# Minibinder design against a Ruminococcus DUF7674 protein

The target is a DUF7674 domain-containing protein from Ruminococcus, possibly a single domain of it.

Target sequence: MIAYAELGAETITDRFPELREQTEAETVDGEFLPHVVFGNVFNRLTAELLMRDGYLSDETLHRIFDMYEEFAAEGDEEVQNLVQVTLLEPLWDDKTIYDRAEKLLGEHTRELWNCIGSYLREPS

Starting binder: MSEEAKERVEALERDKAAFEKLIERAEEELASLEEEGADPEDIRAVEEELRHYERVYYYLEWRIKYLRNQ

All structures and binding effects described here are computed predictions, and none has been measured.

## Helix 2 and the edge of helix 1

Step 1 makes two swaps in the binder's helix 2, R51K and H52N. Arg51 has no steady target contact, and His52 rests on the target's Thr86. The pair is superior to the start by the score and becomes the running best. Lys51 forms a salt bridge with the target's Asp93, while Asn52 grazes its Pro90 and Asp93. The new charge pair may help, but neither swap can be credited alone.

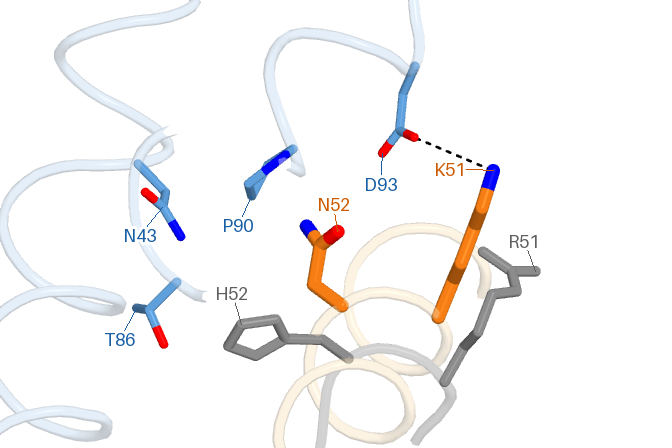
R51K and H52N near the target's Thr86, Pro90 and Asp93, with old side chains gray, new ones orange and target residues blue. In every panel, a dashed line is a polar contact in that particular model; the text counts only contacts that most of the models share.

Step 2, R14M, replaces a helix 1 arginine that pairs with Glu31 in a target loop. The score is about level, and Arg14 stays. Met14 lies against the target's Glu31 and Leu33, so nonpolar contact may offset the lost salt bridge.

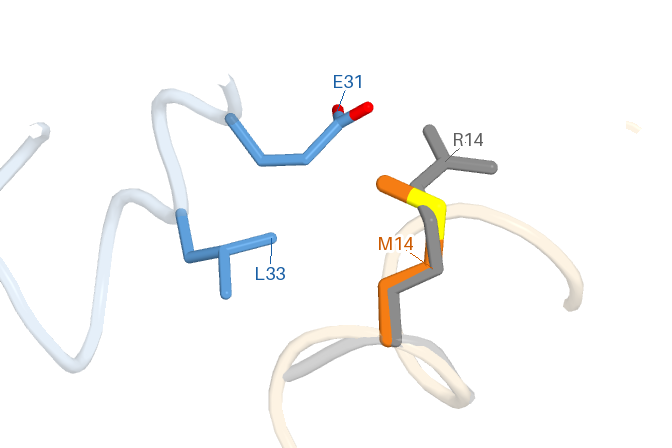
R14M beside the target's Glu31 and Leu33.

## The aromatic side chains

Step 3 is Y59M. In helix 2, Tyr59 sits against the target's His35, Asn81 and Val85 and hydrogen-bonds to Asn81. By the score the variant is inferior, and it is dropped. Met59 keeps only the Val85 contact, suggesting that a slim, flexible chain cannot cover the surface a ring does.

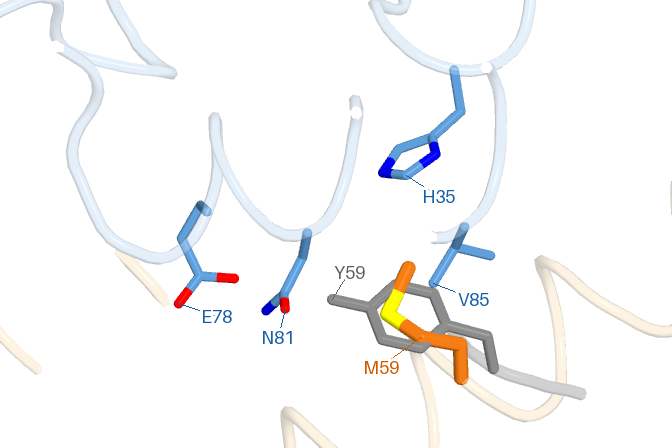
Y59M among the target's His35, Asn81 and Val85.

Step 4 combines F19T and R63T. Phe19 in helix 1 covers the target's His35 and Val36, and Arg63 in helix 2 forms salt bridges with its Glu77 and Glu78. The pair scores as inferior to the running best and is set aside. Thr19 only brushes Val36, and Thr63 makes no steady contact. Lost packing, lost charge pairing or both could be responsible.

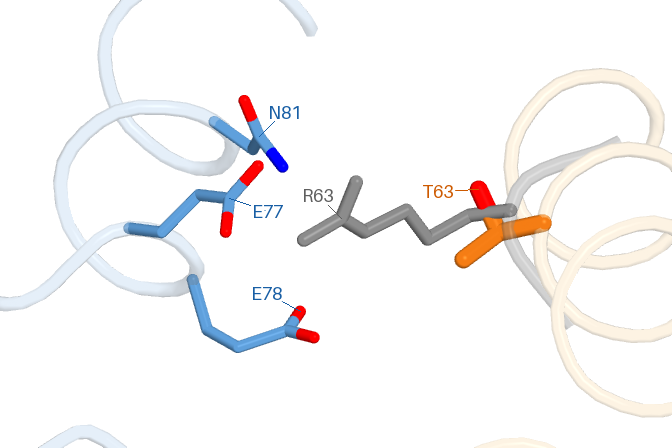
R63T near the target's Glu77, Glu78 and Asn81.

In step 5, Y53E replaces a helix 2 tyrosine that just reaches the target's Asn40. The score hardly moves, so Tyr53 remains. Glu53 has no lasting target contact, and the ring's light touch seems to contribute little in this design.

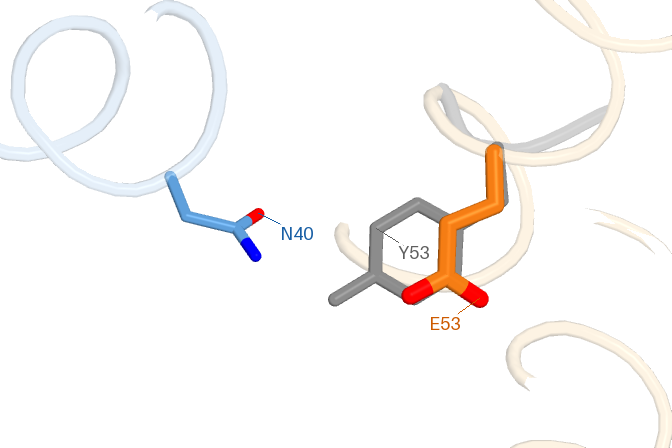
Y53E near the target's Asn40.

Step 6, Y59F, removes the hydroxyl through which the binder's Tyr59 hydrogen-bonds to the target's Asn81. This design is superior by the score and takes over as the running best. Phe59 still contacts the target's His35, Asn81 and Val85, so the ring appears to matter more than the hydrogen bond. The contacts do not explain the gain itself.

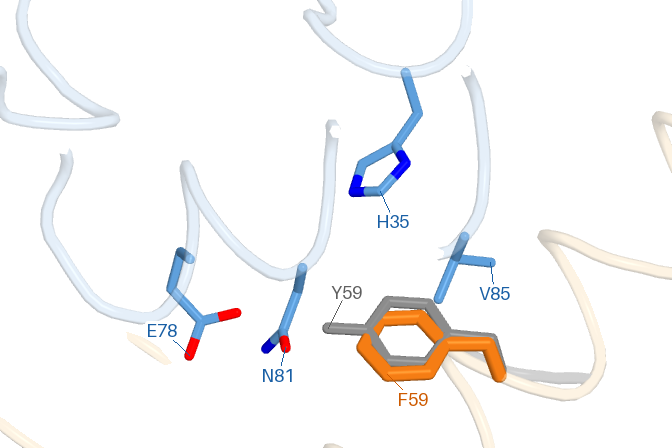
Y59F against the target's His35, Asn81 and Val85.

## The charged contacts

Step 7 tries R55K in helix 2, where Arg55 leans on the target's Glu89 and forms salt bridges with both Glu89 and Asp93. The result is far inferior by the score, and arginine is retained. Lys55 bridges only to Glu89, and the binder's Lys51 also loses its bridge to Asp93. Arginine's broad guanidinium group can probably serve two carboxylates here in a way that lysine's single amine cannot.

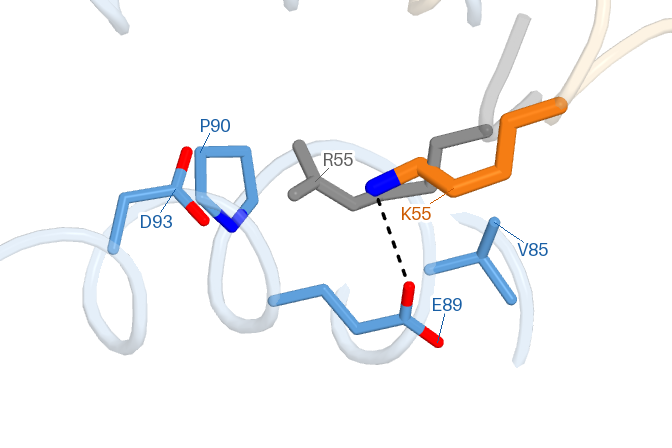
R55K near the target's Glu89, Pro90 and Asp93.

Step 8 lengthens a helix 1 side chain with D15E. Asp15 hydrogen-bonds to the target's Tyr4 and touches its Leu33. By the score this variant is far superior, and it becomes the running best. Glu15 keeps both contacts, adds packing against the target's His35, and hydrogen-bonds to the backbone of His35 and Val36. The extra methylene likely lets the carboxylate settle against the backbone NH groups at the start of that target helix, a favorable place for negative charge.

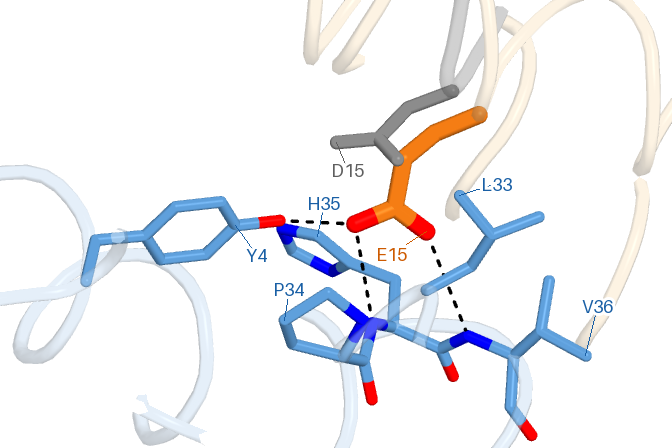
D15E with the target's Tyr4, Leu33, His35 and Val36.

Step 9 is R14L, at the binder arginine that rests on the target's Glu31 and pairs with its charge. The score shows no real change, and the swap is not kept. Leu14 only skims the target's Glu31 and Leu33. As with methionine, the salt bridge looks dispensable, perhaps because water competes for it.

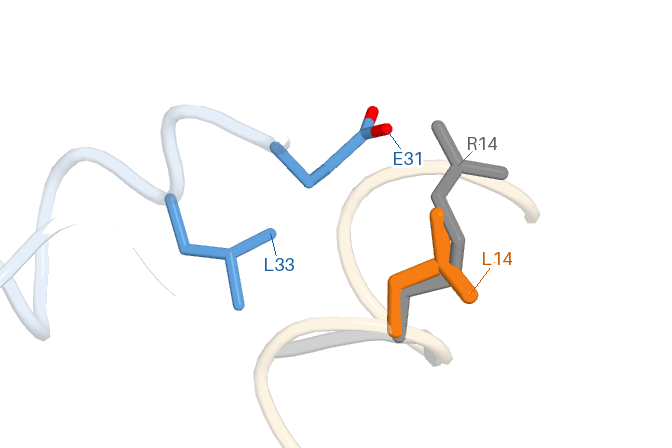
R14L beside the target's Glu31 and Leu33.

Step 10, R63E, reverses the charge of the binder residue that bridges to the target's Glu77 and Glu78. It proves inferior by the score and is discarded. Glu63 finds no stable partner, as expected for an acid facing two other acids. This swap also shows that position 63 matters without any change to Phe19.

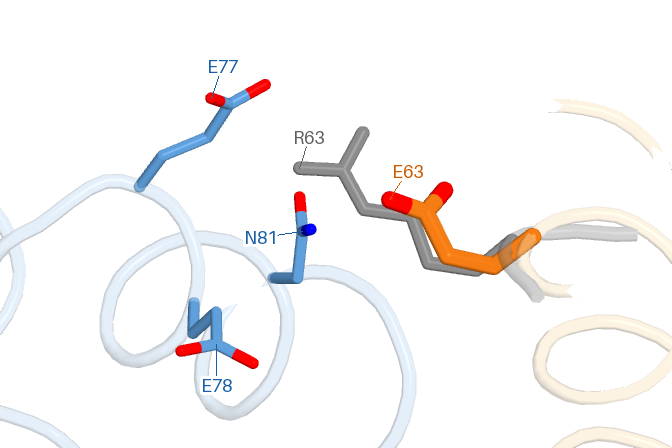
R63E near the target's Glu77 and Glu78.

Step 11, R63K, keeps a positive charge facing the same two target glutamates. The score rates it inferior, so Arg63 stays. Lys63 bridges to Glu77 and hydrogen-bonds to the target's Asn81, but loses Glu78. Charge alone seems insufficient, and arginine's ability to engage both acids is the likely difference.

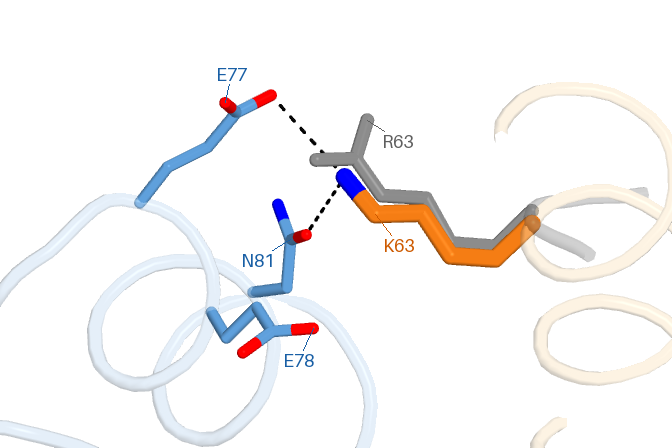
R63K with the target's Glu77, Glu78 and Asn81.

## Along helix 2

Step 12 makes N52L, replacing a binder asparagine that now lies against the target's Pro90. This is inferior by the score and is not carried forward. Leu52 contacts the target's Gly39 instead, and several helix 1 contacts disappear, including that of Leu12 with the target's Tyr4. The bulkier side chain may nudge the binder into a less favorable position.

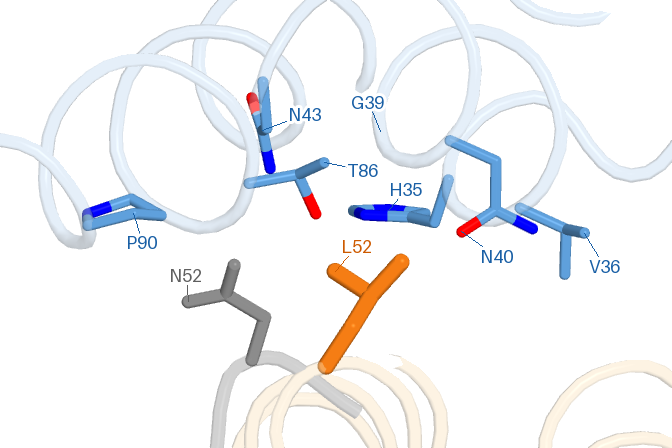
N52L among the target's Gly39, Thr86 and Pro90.

Step 13, F59Y, returns the hydroxyl to the binder ring that lies on the target's His35, Asn81 and Val85. The two designs are about even by the score, and Phe59 stays. Tyr59 keeps those contacts and regains the Asn81 hydrogen bond, with no apparent benefit. Phenylalanine's earlier advantage does not recur with Glu15 present, so it may be modest or depend on context.

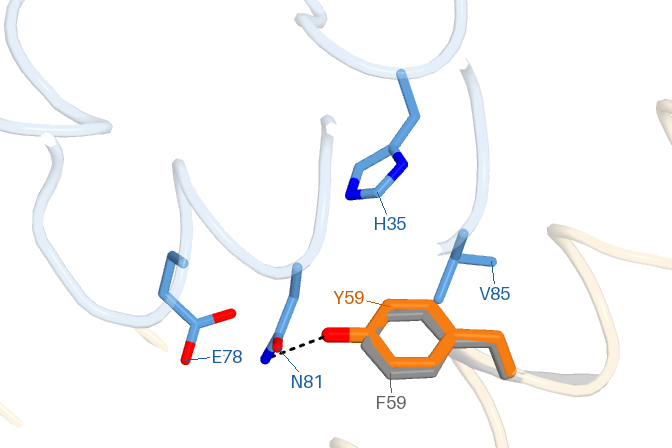
F59Y against the target's His35, Asn81 and Val85.

Step 14 is L60A, at a binder leucine that makes only glancing contact with the target's His35. The variant comes out far inferior by the score, and Leu60 is kept. Ala60 has no steady target contact, but so small a direct loss does not explain the result. Helix 1 contacts also shift, so leucine may support the packing between the binder's own helices.

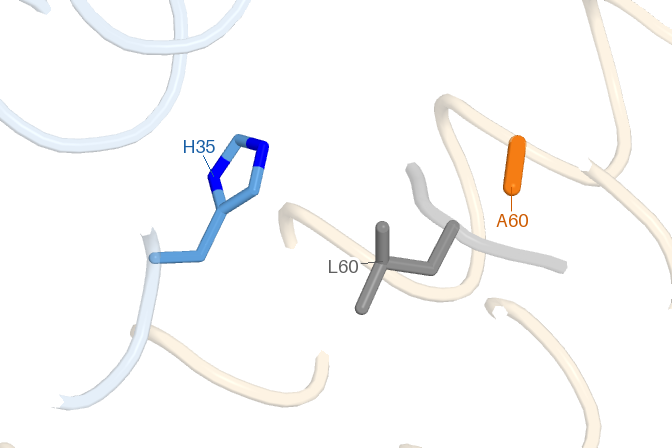
L60A near the target's His35.

Step 15, F59T, puts a small side chain in place of the binder ring spanning the target's His35, Asn81 and Val85. The score marks it as far inferior, and it is dropped. Thr59 reaches only Val85, as methionine did. Together, the variants at this position suggest that it takes an aromatic ring to cover all three residues.

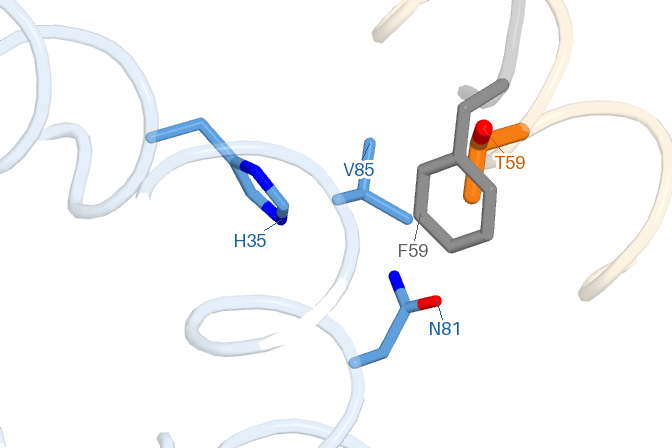
F59T among the target's His35, Asn81 and Val85.

## Around the target's His35 and Glu31

Step 16, E15G, removes the binder side chain that hydrogen-bonds to the target's Tyr4 and to the backbone of its His35 and Val36. The design is far inferior by the score and is set aside. The prediction cannot place this binder reliably, so no new contacts can be described. Losing the hydrogen bonds is a likely cause, though glycine may also destabilize helix 1.

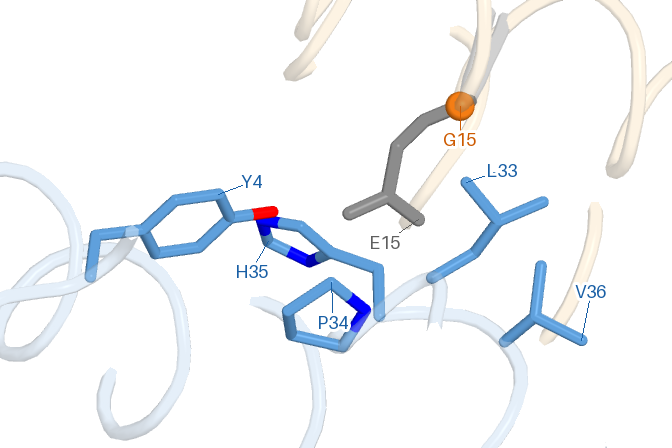
E15G, laid onto the earlier design's pose, near the target's Tyr4, His35 and Val36.

In step 17, V56I enlarges a helix 2 valine nestled against the target's His35 and Thr86. By the score it is inferior, and valine remains. Ile56 touches the same residues, but the binder's Lys51 loses the target's Asp93, and Asn52 loses its Pro90. The extra carbon may crowd a snug site and displace the neighboring turn of the helix.

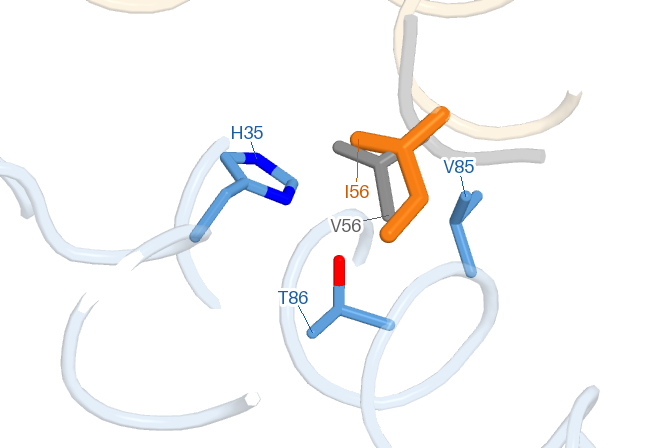
V56I beside the target's His35 and Thr86.

Step 18 is R14E, reversing the binder charge that pairs with the target's Glu31. It is inferior to the running best by the score, so Arg14 stays. Glu14 places a negative charge close to Glu31. Since methionine and leucine are tolerated here, repulsion is a likelier cause than the missing salt bridge.

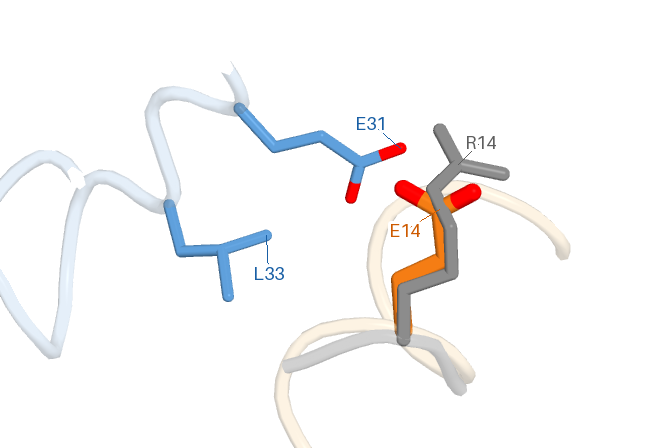
R14E beside the target's Glu31 and Leu33.

## The resulting design

The overall best is the design from step 8, carrying D15E, R51K, H52N and Y59F. It is far superior to the start by the score, and its interface is predicted with confidence.

Final binder: MSEEAKERVEALEREKAAFEKLIERAEEELASLEEEGADPEDIRAVEEELKNYERVYYFLEWRIKYLRNQ

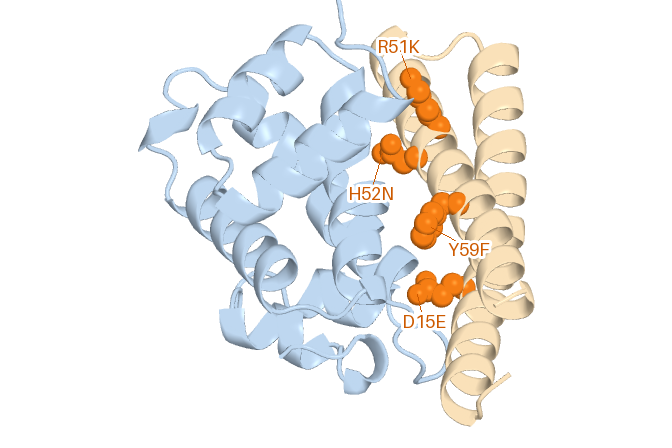
The final complex, with the target pale blue, the binder pale orange and the side chains that differ from the start as orange spheres.

## What this target wants

The predictions favor glutamate at binder position 15, long enough to hydrogen-bond to both the target's Tyr4 and the backbone of its His35 and Val36. Aspartate is far inferior by the score, as is glycine.

Around the target's His35, they favor nonpolar side chains of fitting size: an aromatic ring at binder position 59, where phenylalanine and tyrosine both serve, and valine over isoleucine at 56. Leu60 is worth keeping despite its slight target contact. Phe19 covers the target's His35 and Val36, though its contribution is never isolated.

For the target's acidic patches, the predictions favor arginine at binder position 55, facing Glu89 and Asp93, and at 63, facing Glu77 and Glu78. Lysine substitutes for neither. The binder's Lys51 and Asn52 are favored as a pair, with Lys51 also reaching Asp93.

Binder positions 14 and 53 look more tolerant. The changes to avoid, by these predictions, are acids at 14 or 63, leucine at 52, and trimming the side chains at 15, 59 or 60 down to small residues.